# Shaping a helical minibinder for a bacterial winged helix-turn-helix regulator

The starting design is an 88-residue minibinder that lays its second and third helices against a mostly helical surface of its target, a bacterial winged helix-turn-helix transcriptional regulator. Every structure and binding verdict here comes from computation, not from experiment.

Target sequence: MLNPLLFKALCEPMRVGLLARLTQMPQPATVSQIAACCPIDLSVVSRHLAVLRDCGILKAEKRGKEVFYSVRYNELAATLRAMAEAIEQCCPQEDSHERCCNA

Starting design: MNVFEEIEELIEKLFEELEDIPEELLEKIYFLMVIYIILKARELALKMKKKGMSKEEEEYLFNKMMKLLKKLHRMYKKMVRKIRKKNN

Modelled complex:
């Protein structure tokens, strides 16, 4: 199941970088903790993280006045599988050994 | 760390051979590669942490992942421009 918001979220190199950083640090993490590894304004980081949350890649949890983010790894894996299936629909090998390459 | 070199080679070969690809399919391939790189780097990081990963090793892994992601993005944008020029 391909989400158009996912494509828009991952087109921005900064959001890809924030996701990559979050996958490599302890989770859940605050905006400040994620931004500490970036020379980027906190408000900009917060907006990018919200976009990733809205497309379903991140889970946000408010604890008091802070927002904690974590990666939804099962959703990432499901997205990867869905994209692979979509590519196979362009050249589905299960219907024929050479149907994709068939003249 | 061989996995990053293999992925880099895949990126180069893939984009060399994509001249006639529809933009929509190229977009799907790009996002597949982005997610794949991130998940493989996460997988490697978890394996290395079991063996006692230093802070220097953590930074090296992240930098290698980011280098691949930046290269992939650059090549994707070049291909999108190429496709759009062909349609103009």
């Amino acid at each position: 199941m391909l989400n158009p918001l996912l494509f828009k979220a991952l087109c921005e190199p900064m959001r890809v970088g924030l996701l990559a950083r979050l996958t490599q640090m302890p989770q859940p993490a605050t905006v400040s903790q994620i931004a500490a590894c970036c020379p980027i304004d906190l408000s900009v980081v917060s907006r990018h993280l919200a976009v990733l949350r809205d497309c379903g890649i991140l889970k946000a949890e408010k604890r008091g006045k802070e927002v904690f983010y974590s990666v939804r790894y099962n959703e990432l894996a499901a997205t990867l599988r869905a994209m692979a299936e979509a590519i196979e629909q362009c050249c589905p090998q299960e219907d024929s050994h050479e149907r994709c390459c068939n003249a | 760390m061989n996995v990053f070199e293999e992925i880099e080679e895949l990126i180069e070969k893939l984009f060399e051979e994509l001249e006639d690809i529809p933009e929509e399919l190229l977009e799907k391939i790009y996002f597949l590669m982005v997610i794949y790189i991130i998940l493989k780097a996460r997988e490697l990081a978890l394996k290395m942490k079991k063996k006692g990963m230093s802070k220097e090793e953590e930074e090296y892994l992240f930098n290698k992942m980011m280098k691949l992601l930046k290269k992939l993005h650059r090549m994707y944008k070049k291909m999108v421009r190429k496709i759009r020029k062909k349609n103009n």

On binder helix 2, F31, L32 and I35 cover a hydrophobic patch that includes target F7, L10, L80 and M83. Further along, binder V34, I38 and R42 follow the target helix running from P13 to Q24, which binder helix 3 also meets through F62, M65, M66, L69 and H73.

All mutations are in the binder. Each variant is built on, and compared with, the baseline: the best design up to that point.

## The contact face of helix 2

The first variant, I35N with H73W, is predicted to impair binding. In the baseline, I35 nestles among target L10, T79, L80 and M83, and H73 rests on target P13. The model cannot place the variant reliably. A polar amide may suit that greasy pocket poorly, though the bulky tryptophan could also be responsible.

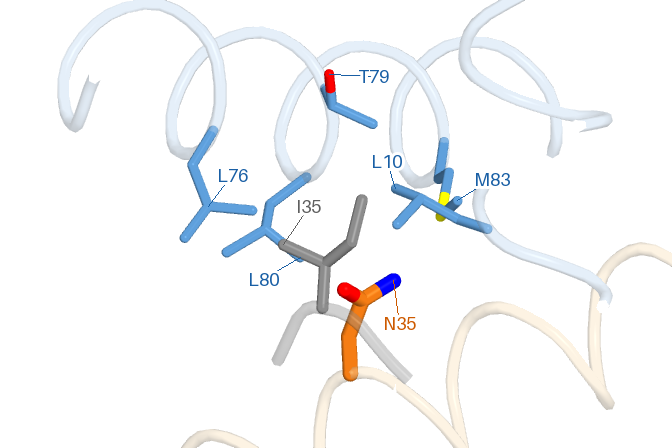
Binder mutation I35N near target L10, L76, T79, L80 and M83, with the old side chain gray, the new one orange and target residues blue. Here and below, any dashes link polar atoms that lie close in one sampled model; the description keeps to bonds found in a majority of the models.

R42L makes the design less likely to bind, by the model. The arginine hydrogen-bonds to target Y73 and the backbone of target T23. Leucine's side chain can form neither bond, which may explain why the variant's placement becomes uncertain.

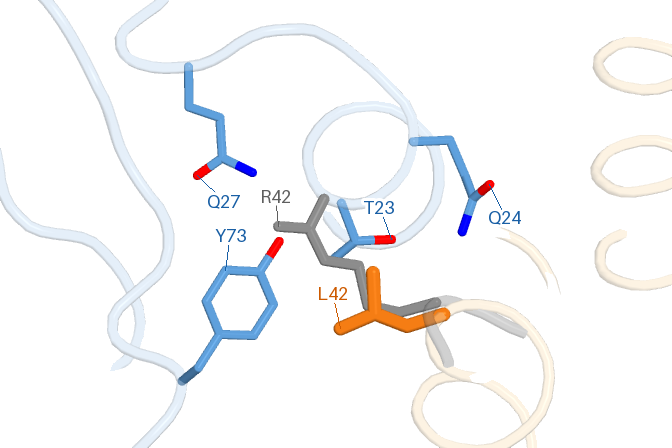
R42L overlaid on the baseline pose, with target T23, Q24, Q27 and Y73.

Together, V34N and L61I are predicted to improve binding greatly, and both enter the baseline. Their own contacts explain little: N34 touches target V16 as valine did, and I61, like leucine, only grazes target Q24. Elsewhere, binder E27 gains a salt bridge to target K8 and binder K28 reaches target F7 and M83, while binder F31 and I35 give up some packing. Neither mutation can be credited alone.

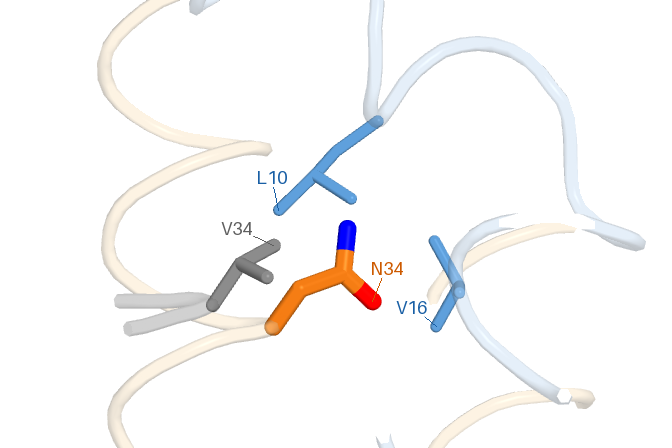
V34N beside target L10 and V16.

With E27W, the model finds binding far less likely. The glutamate pairs with target K8 and touches target C11, whereas the tryptophan variant has no dependable docked position. Lost charge pairing and added bulk are both plausible causes.

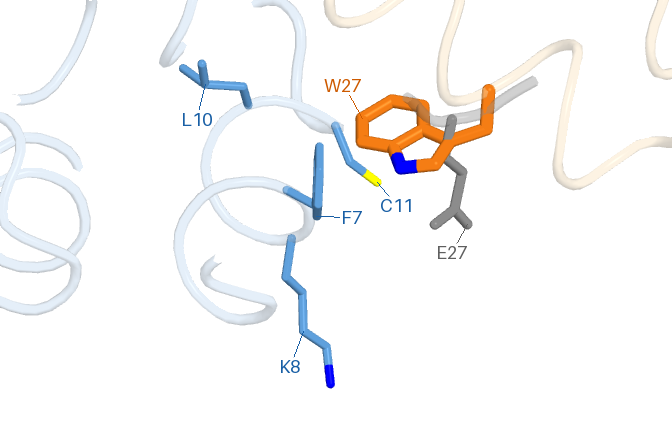
E27W with target F7, K8, L10 and C11.

K28L is predicted to impair binding severely. Leucine meets the same target residues as lysine, F7 and M83, and the only loss is between binder F31 and target T79. The contacts hardly account for so large an effect, but hydrophobic neighbors evidently do not guarantee that a more hydrophobic residue will do better.

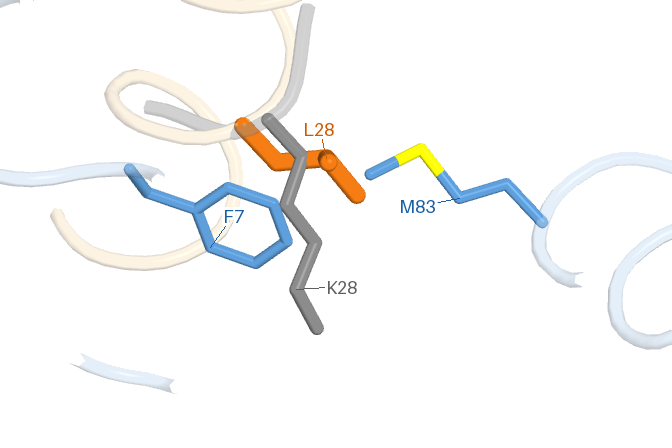
K28L next to target F7 and M83.

The single mutation I38M is predicted to improve binding and is carried forward. Methionine keeps isoleucine's contacts with target L19 and A20 but lets go of T23. Binder N34 now hydrogen-bonds to the backbone of target L10, and binder R42 and A45 reach target Q24. A flexible, unbranched side chain may let the helix settle more closely, offsetting losses that include the salt bridge from binder E27 to target K8.

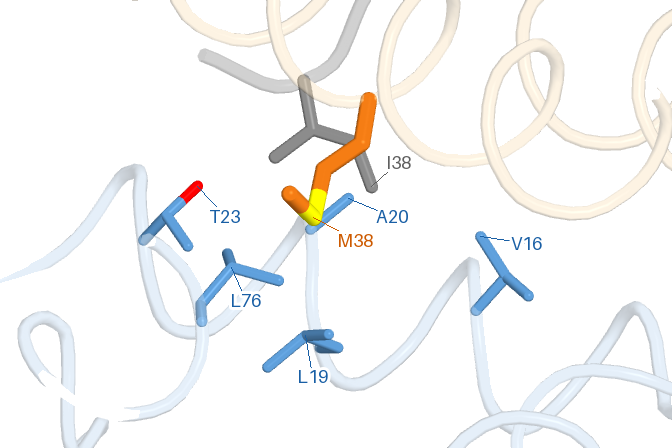
I38M among target V16, L19, A20, T23 and L76.

A variant carrying N34W and L46N is much less likely to bind, by the model. Tryptophan replaces the amide bonded to the target L10 backbone, while L46 only brushes target Q24. No trustworthy arrangement emerges. Crowding at the more engaged position, 34, is a reasonable suspect, though it is not tested alone.

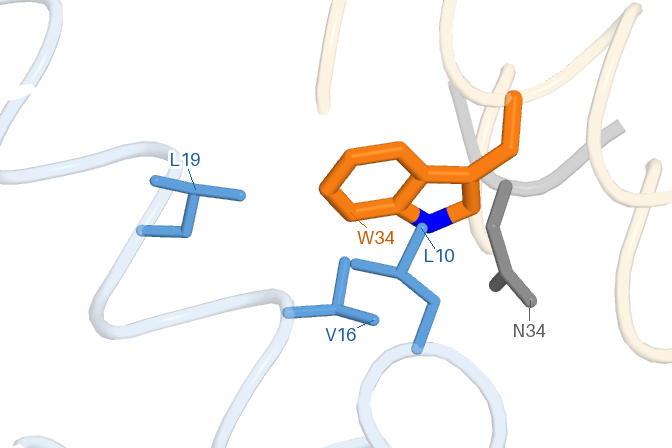
N34W facing target L10, V16 and L19.

For K49A, the prediction is impaired binding. The lysine sits near the like-charged target R21 but also hydrogen-bonds to the backbone of target Q24, and alanine makes no lasting contact. In this baseline, the bond may be worth more than relief from the repulsion.

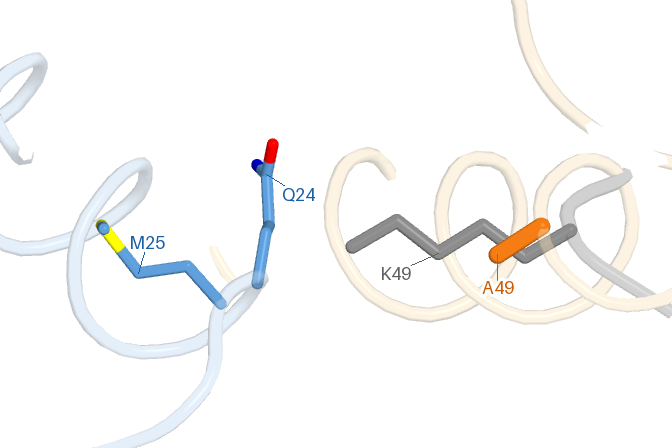
K49A near target Q24 and M25.

## Helix 3 and its helix 2 neighbors

Combining E27M with M66F is predicted to impair binding sharply. M27 leans on target F7, which glutamate only skims, and F66 meets target P13 and M14 just as methionine does. No contact is lost, so the contacts leave this result unexplained.

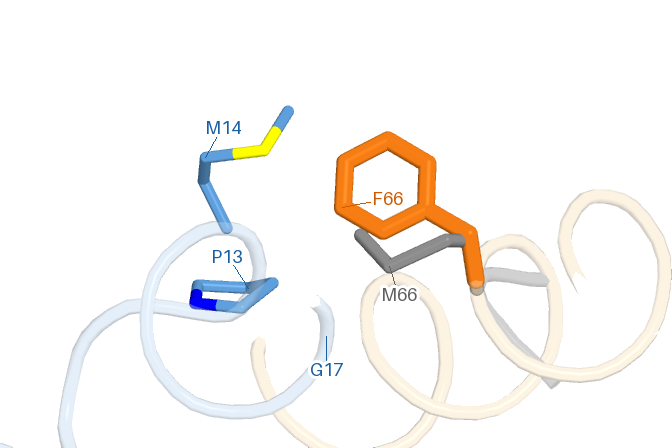
M66F with target P13, M14 and G17.

The model rates A45T with F62S as less likely to bind. T45 adds a hydrogen bond to target Q24, but serine abandons the phenylalanine's contacts with target G17, C37 and C38. The binder moves on the target, and its N34 loses the bond to the target L10 backbone. Removing the ring probably costs more than the new bond returns.

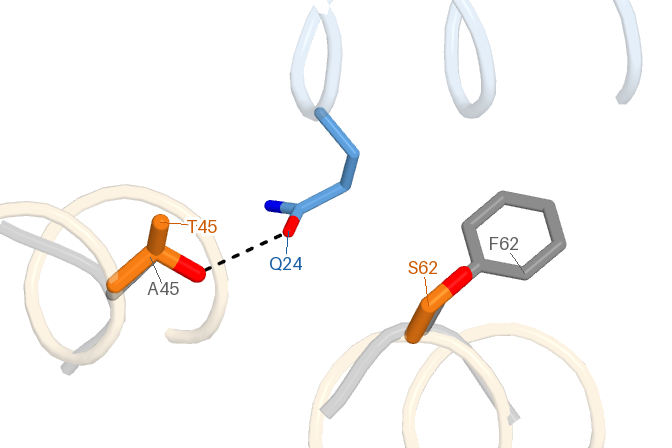
F62S and A45T near target Q24, with the baseline binder overlaid on the variant's pose.

E58I paired with F62W is predicted to improve binding, and both join the baseline. I58 trades a salt bridge with target R21 for nonpolar contact with R21 and C37. W62 retains target G17, C37 and C38 and extends to M14, L18 and R21. Binder K49 loses both its hydrogen bond and its closeness to target R21. Fuller burial of this patch plausibly outweighs the lost polar bonds, although the two mutations' shares cannot be separated.

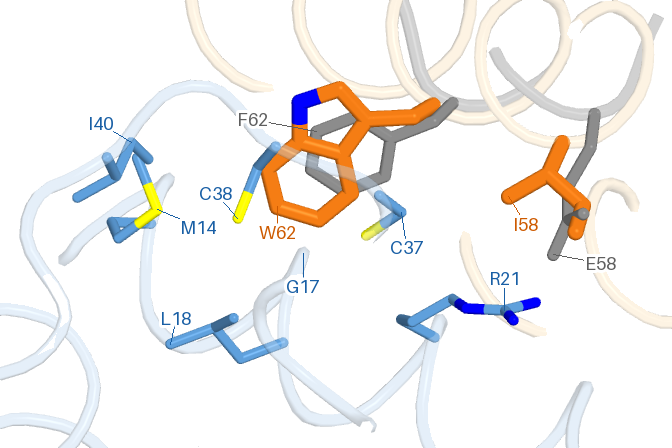
F62W and E58I with target M14, G17, L18, R21, C37, C38 and I40.

Introducing I58W and W62L makes binding far less likely in the model. W58 leaves target R21 and C37 and scarcely reaches Q24, while L62 touches only target R21 and Q24. The binder repositions, again breaking its N34 hydrogen bond. A tryptophan one turn along the helix does not appear to substitute for one at 62.

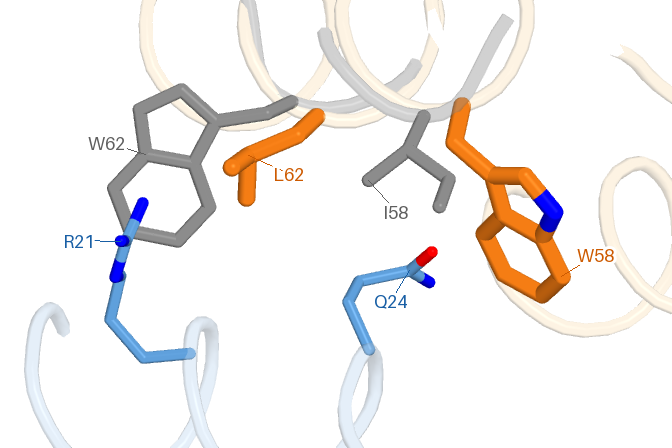
W62L and I58W beside target R21 and Q24, with the baseline binder overlaid on the variant's pose.

A41L with W62I is predicted to impair binding heavily. A41 lies just within reach of target Q24, W62 spreads over the patch between target M14 and C38, and the variant cannot be docked with confidence. Isoleucine is probably too small to replace the indole ring, and leucine at 41 may add crowding.

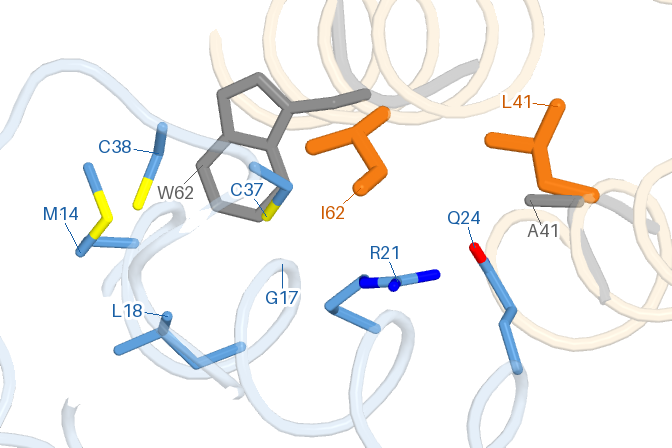
W62I and A41L overlaid on the baseline pose, with target M14, G17, L18, R21, Q24, C37 and C38.

## Around target F7, T23 and M83

The pair Y30M and R42F leaves the design much less likely to bind, by the model. Y30 covers target F7 and C11, and R42 still bonds to the target T23 backbone. As with R42L, the binding mode becomes uncertain. That fits a need for a hydrogen-bond donor at 42, though losing the tyrosine may contribute.

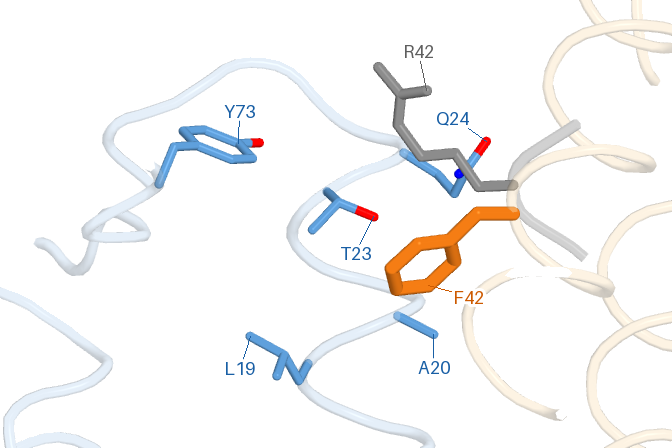
R42F with target L19, A20, T23, Q24 and Y73.

Y76L, on helix 3, is predicted to impair binding. The tyrosine makes only glancing contact with target F7, and leucine makes none that persists. Binder E27 also loses target F7, and binder F31 loses target L2, suggesting that the tyrosine supports its neighbors.

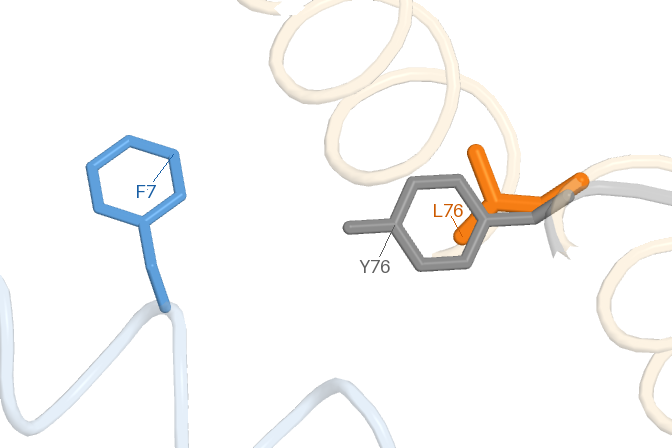
Y76L near target F7.

With L32F and I35T, the design is less likely to bind, according to the model. F32 adds target L80 and I87 to leucine's contact with M83, and T35 touches target L80 instead of L76. Binder F31 exchanges target L2 for L80. As with I35N, added polarity at 35 may be the cost, but neither variant isolates it.

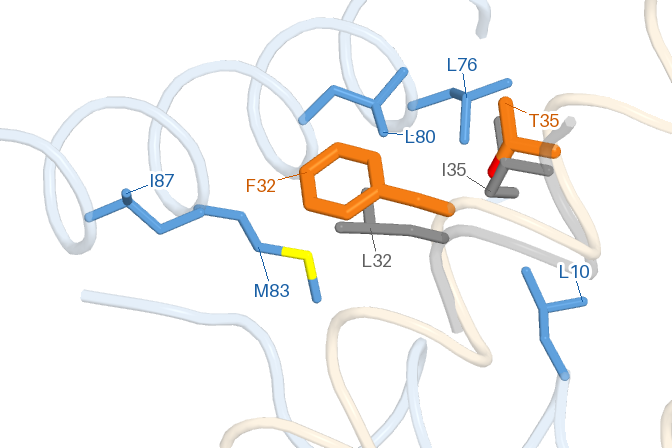
L32F and I35T among target L10, L76, L80, M83 and I87.

## What the target asks of a binder

The best design carries V34N, I38M, E58I, L61I and F62W. It is predicted to bind far better than the start, with a confidently modelled interface.

Final design: MNVFEEIEELIEKLFEELEDIPEELLEKIYFLMNIYIMLKARELALKMKKKGMSKEEIEYIWNKMMKLLKKLHRMYKKMVRKIRKKNN

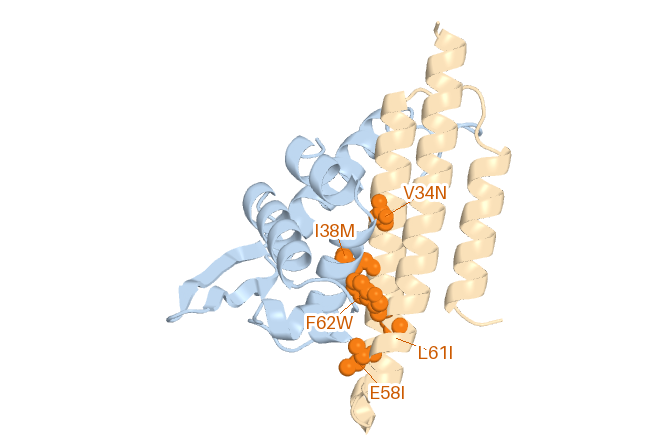
The final complex, with the target pale blue, the binder pale orange and side chains that differ from the start as orange spheres.

The predictions favor a binder that covers two largely hydrophobic patches. At the first, aromatic Y30 and F31 and aliphatic L32 and I35 cover target F7, L10, L76 and M83. At the second, a large aromatic at 62, best as tryptophan alongside I58, spans target M14, G17, L18, R21, C37 and C38. Between them, flexible M38 lies against target L19 and A20.

The model also favors polar side chains that reach the target's backbone: binder N34 to L10 and binder R42 to T23, with binder H73 bonding to C11 in the final complex. Binder E27, K28 and Y76 are best retained over the replacements tried, despite modest contacts.

The predictions argue against smaller residues at 62, nonpolar ones at 42, and tryptophan at 27. More tentatively, since each came with a second mutation, they disfavor polar residues at 35 and tryptophan at 34.